User: The target is the acyl-coenzyme A thioesterase PaaI from Mucispirillum.

Target sequence: MTEELKHIKEYHSTHNAFAKAMNIKILDIDKGYAKTIMELKSQHKNSMGITHGGAIFAIVDTTLGAAATAYGTFAVTAAANISYIKAGTKGPLTAEARELSKTRKLGTYEVKVYDGDQSLIAIAQATMYRKDKPYPPVEEEK

Starting nanobody: DVQLVESGGGLVQPGGSLRLSCAASESISSKRSRAWYRQGPGEQRELVAVISSNGGQYYADSVKGRFTISRDNAKNMVYLLMSNLRPEDTAVYYCNRDTPQPWGQGTQVTVSS

Advisor: All structures here are computer models, and the effects on binding are predicted from them rather than measured.

User: Numbering straight along each chain, what does alanine in place of the nanobody's Ser33 do?

Advisor: Predicted binding is weaker. Ser33, in CDR1, hydrogen-bonds to the target's Asp28. Alanine lacks the hydroxyl, which may explain the loss, but the mutant has no reliable docking position to examine. The starting design remains the template.

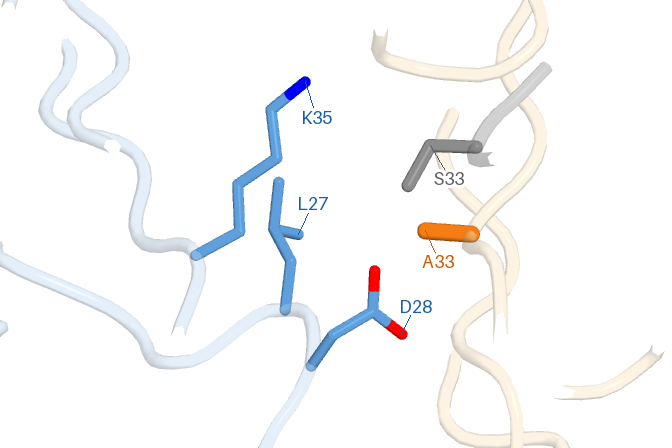
Alanine (orange) in place of Ser33 (gray), with the target's Leu27, Asp28 and Lys35 in blue. These views use one predicted model apiece and draw its polar contacts as dashes; a bond that most other predictions lack is treated as absent in the text.

User: What about arginine in place of Asp98, in CDR3?

Advisor: The swap is predicted to be damaging. Asp98 forms a salt bridge with the target's Lys35, and arginine would bring a long, positive side chain toward that lysine. Repulsion is plausible, though the mutant's placement is too uncertain to show it.

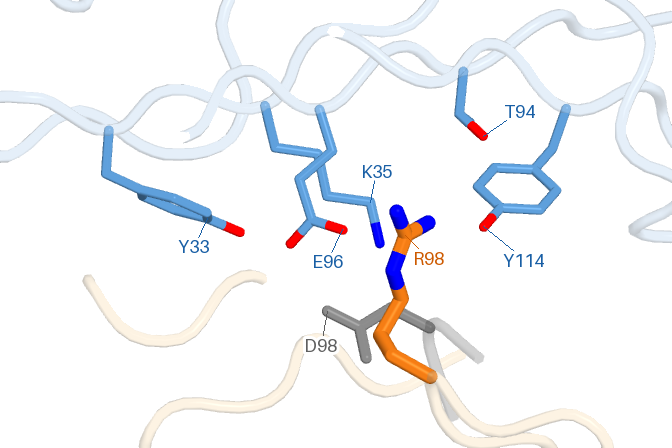
Arginine in place of Asp98, laid onto the template's pose near the target's Tyr33, Lys35 and Glu96.

User: And glutamine in place of Tyr58, in CDR2?

Advisor: It weakens predicted binding. The tyrosine rests against the target's Ile37 and hydrogen-bonds to its Glu39. No dependable complex emerges with glutamine, which can still form hydrogen bonds but perhaps offers too little nonpolar surface.

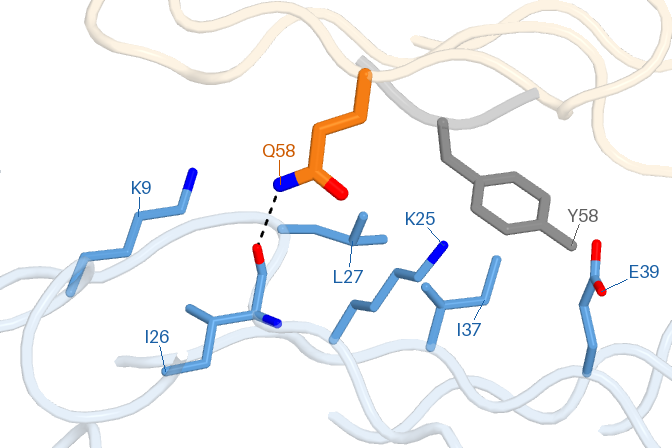
Glutamine in place of Tyr58, with the target's Lys25, Leu27, Ile37 and Glu39.

User: How does tyrosine in place of Ser52 fare?

Advisor: This mutant's predicted binding is weaker than the template's. Ser52, in CDR2, lies against the target's Leu27 and hydrogen-bonds to that residue's backbone and to neighboring Asp28. A large ring may not fit so close to the target's main chain, although the model leaves the mutant's position unresolved.

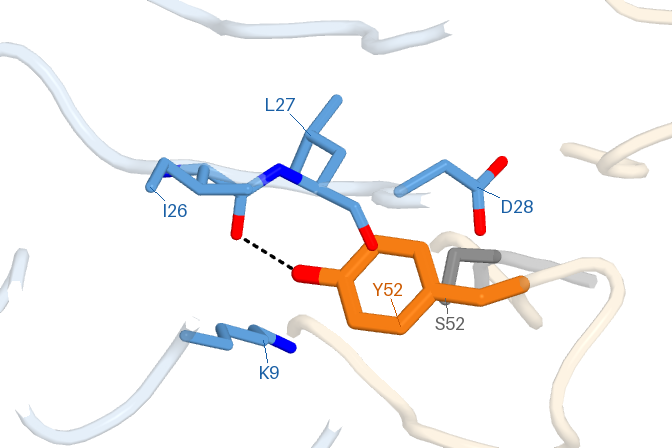
Tyrosine in place of Ser52, with the target's Lys9, Leu27 and Asp28.

User: What happens with leucine in place of Thr99, in CDR3?

Advisor: Predicted binding is stronger. Threonine only grazes the target's Gln118, whereas leucine settles against both Tyr114 and Gln118. The backbone of the nanobody's Arg97 also gains a hydrogen bond to the target's Lys35. The longer, nonpolar side chain probably covers surface that threonine cannot reach. This mutant becomes the template.

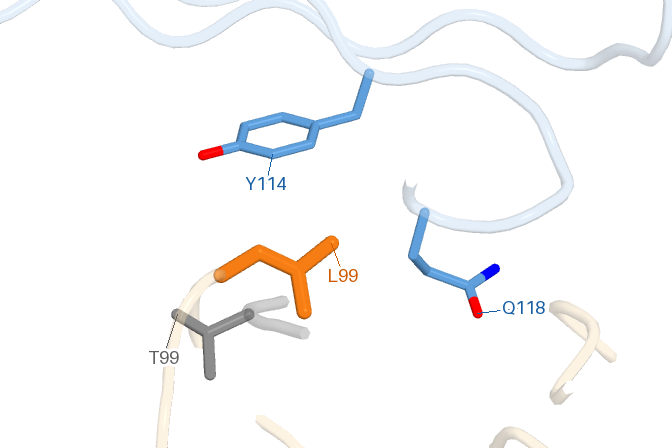
Leucine in place of Thr99, with the target's Tyr114 and Gln118.

User: On that template, what does leucine in place of Ser33 do?

Advisor: It is predicted to be severely damaging. Here Ser33 hydrogen-bonds to the target's Asp28 through both backbone and side chain. The mutant cannot be placed with confidence, but leucine removes the hydroxyl and adds bulk, which likely suits this close polar contact poorly.

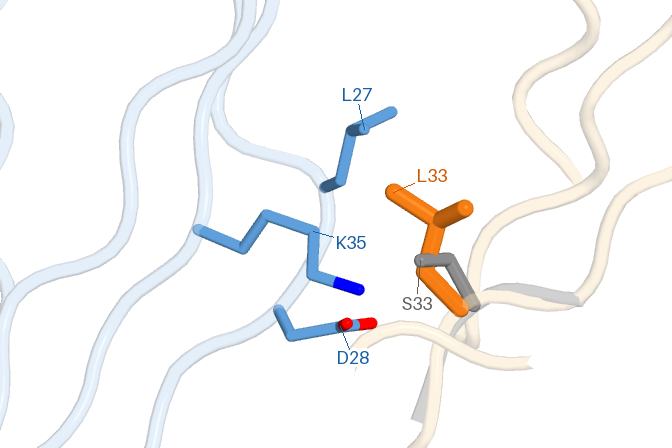
Leucine in place of Ser33, laid onto the template's pose beside the target's Leu27, Asp28 and Lys35.

User: What about serine in place of Arg32, next door in CDR1?

Advisor: Predicted binding becomes weaker. Arg32 leans on the target's Asp28 and Tyr33, while serine finds no lasting partner and the nanobody shifts. The backbone hydrogen bonds from its Ser33 and Arg97 disappear, as does the contact of its Val50 with the target's Leu27.

The nanobody's Tyr37 and Ser52 gain hydrogen bonds to the target's Gln118 and Asp28, respectively, but its Lys64 nears the target's similarly charged Lys25. Arginine's reach may help hold the binder in position.

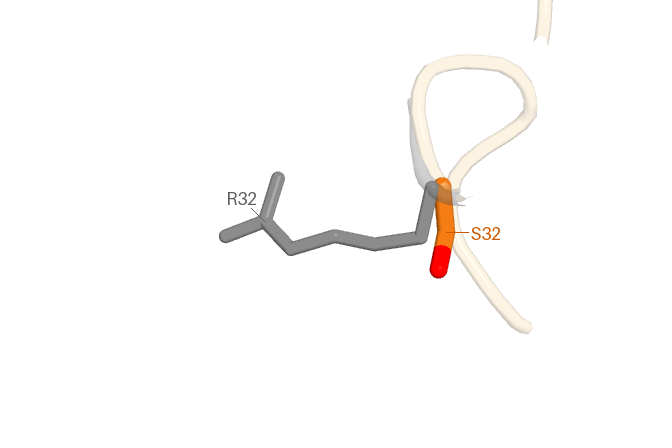
Serine in place of Arg32, with the template laid onto the new pose and no target residue near enough to draw.

User: And leucine in place of Ser53, in CDR2?

Advisor: That is predicted to be damaging. Ser53 lightly brushes the target's Met1, Lys9, Leu27 and Asp28, while leucine hydrogen-bonds to Asp28 through its backbone. The nanobody gains a salt bridge to the target's Glu96 and hydrogen bonds to Gln118 and Lys90. However, its Arg32 leaves the target's Tyr33, and its Ser33 and Arg97 lose their backbone bonds to Asp28 and Lys35. These mixed changes do not clearly explain the result.

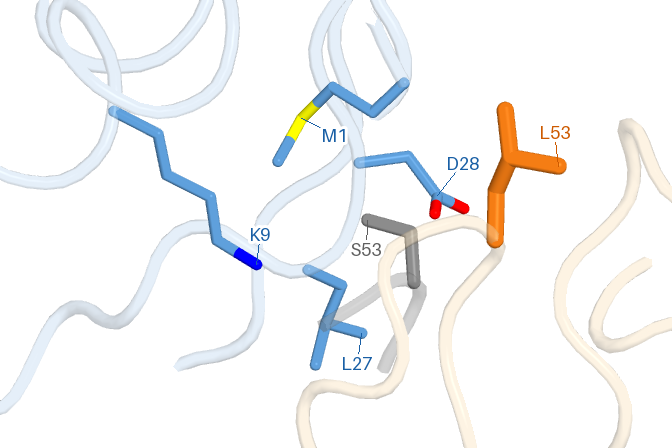
Leucine in place of Ser53, with the target's Met1, Lys9, Leu27 and Asp28.

User: What does arginine in place of Ser33 give?

Advisor: Much weaker predicted binding. Arginine could in principle pair with the target's Asp28, serine's hydrogen-bond partner, but no trustworthy bound arrangement appears. Together with alanine and leucine, this suggests that the position needs both small size and a hydroxyl.

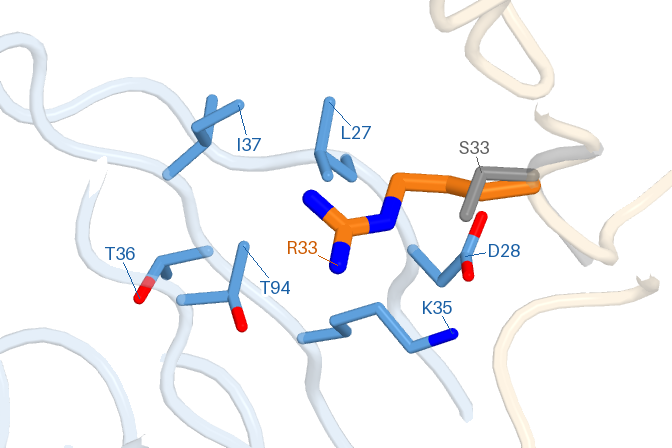
Arginine in place of Ser33, laid onto the template's pose near the target's Leu27, Asp28, Lys35 and Ile37.

User: How about phenylalanine in place of Tyr58?

Advisor: The swap is predicted to be tolerated, with binding about unchanged. Either ring sits against the target's Ile37, Glu39 and Pro92, and the nanobody's Lys64 gains a salt bridge to Glu39. The hydroxyl therefore seems dispensable, while the glutamine result suggests that nonpolar surface matters. The template keeps tyrosine.

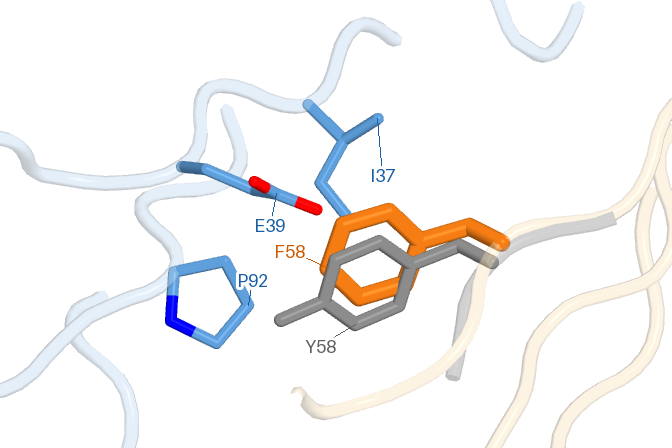
Phenylalanine in place of Tyr58, with the target's Ile37, Glu39 and Pro92.

User: And methionine in place of Leu99?

Advisor: With methionine, predicted binding is weaker. It keeps leucine's contact with the target's Tyr114 but not with Gln118, and the backbone bond from the nanobody's Arg97 to the target's Lys35 is lost. Both side chains are nonpolar, so leucine's branched shape may be what counts.

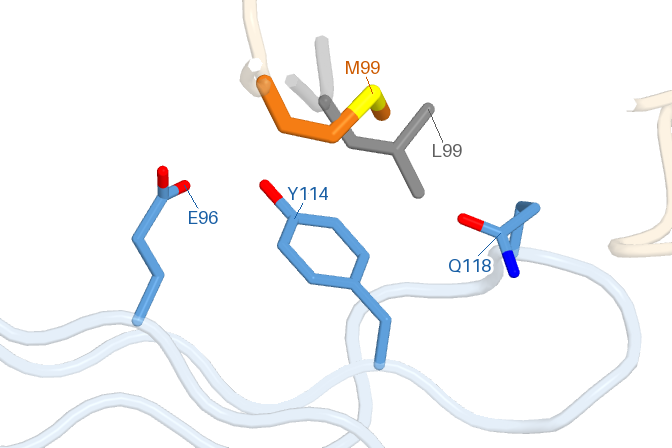
Methionine in place of Leu99, with the target's Glu96, Tyr114 and Gln118.

User: What happens with leucine in place of Asp98?

Advisor: Predicted binding is much stronger. In the template, Asp98 has a salt bridge to the target's Lys35 and a hydrogen bond to its Tyr33, but also sits near its negative Asp28 and Glu96. Leucine simply lies against Lys35, and relief from repulsion plausibly outweighs the lost polar bonds.

The framework adjusts too. Tyr37 trades packing for a hydrogen bond with the target's Gln118, Trp103 meets Gln118 as CDR3's Leu99 leaves it, and Arg45's backbone bonds to the target's Lys90. The template now carries Leu98 and Leu99.

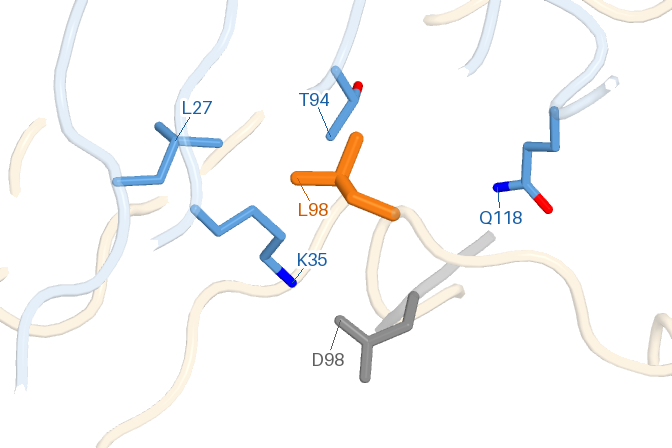
Leucine in place of Asp98, with the earlier binder laid onto the new pose beside the target's Leu27, Lys35, Thr94 and Gln118.

User: What about methionine in place of Tyr58?

Advisor: It is predicted to be advantageous. In this template tyrosine contacts the target's Lys25 and Leu27, while methionine reaches Lys25, Ile37 and Glu39. The nanobody's Ser33 also gains packing against the target's Leu27, and its Leu99 against Tyr114. A flexible, nonpolar chain may follow this surface better than a rigid ring or polar glutamine. Met58 joins the template.

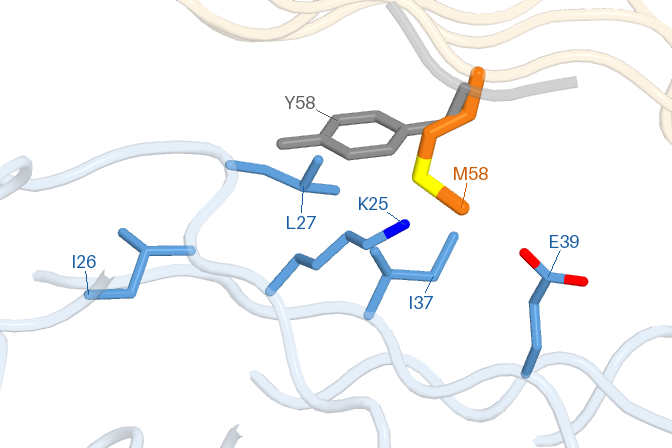
Methionine in place of Tyr58, with the target's Lys25, Leu27, Ile37 and Glu39.

User: How does tyrosine in place of Leu99 fare?

Advisor: Predicted binding comes out weaker. Leucine now nestles against the target's Lys35, Glu96 and Tyr114, whereas tyrosine only skims Glu96 and Gln118. The nanobody's Ser53 and Leu98 gain backbone hydrogen bonds to the target's Asp28 and Lys35, respectively, but its Ser33 loses a bond to Lys35. The ring seems unable to settle where leucine does.

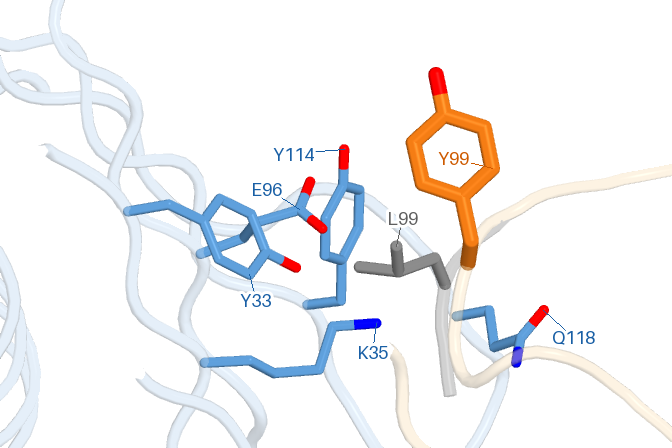
Tyrosine in place of Leu99, with the target's Lys35, Glu96, Tyr114 and Gln118.

User: And phenylalanine in place of Leu98?

Advisor: This swap is predicted to be very damaging. In the current template, leucine makes only glancing contact with the target's Leu27, Lys35, Ile37, Thr94 and Gln118. Phenylalanine presses against Leu27, Lys35 and Thr94, and the nanobody's Ser53 gains contacts with the target's Asp28.

However, the target's Lys35 loses its hydrogen bond with Ser33 and its packing with Leu99, and its Lys90 loses a hydrogen bond with framework Gln44. The ring may make room for itself at the expense of other contacts, so leucine stays.

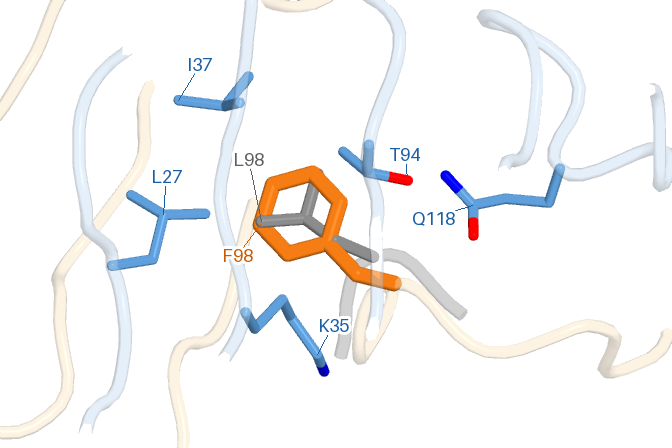
Phenylalanine in place of Leu98, with the target's Leu27, Lys35, Ile37 and Thr94.

User: Which design is best overall?

Advisor: The one with methionine in place of Tyr58, leucine in place of Asp98 and leucine in place of Thr99. Its predicted binding is much stronger than the starting nanobody's, and its interface is modelled with confidence.

Final sequence: DVQLVESGGGLVQPGGSLRLSCAASESISSKRSRAWYRQGPGEQRELVAVISSNGGQMYADSVKGRFTISRDNAKNMVYLLMSNLRPEDTAVYYCNRLLPQPWGQGTQVTVSS

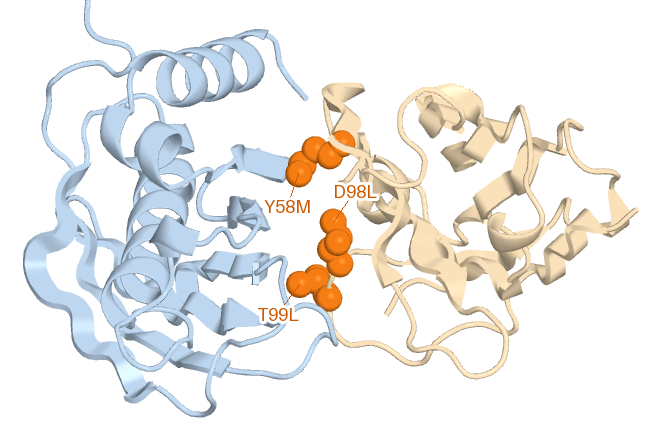
The final complex, with the target pale blue, the nanobody pale orange and the side chains of Met58, Leu98 and Leu99 as orange spheres.

User: What does this target want from a binder?

Advisor: Around the target's Leu27 and Asp28, the predictions favor small hydrogen-bonding side chains: serines at nanobody positions 33, 52 and 53, with the long Arg32 alongside. At position 58 they favor nonpolar surface, with methionine the best of those tried, against the target's Lys25, Ile37 and Glu39. In CDR3 they favor leucines at 98 and 99, near the target's Lys35 and Tyr114. Framework contacts with the target's Lys90, Pro92 and Gln118 extend the interface, though no swap tests them directly.

The predictions argue against replacing Ser33, adding bulk at 52 or 53, shortening Arg32 and putting glutamine at 58. They also disfavor a charge or an aromatic ring at 98, and threonine, methionine or tyrosine at 99.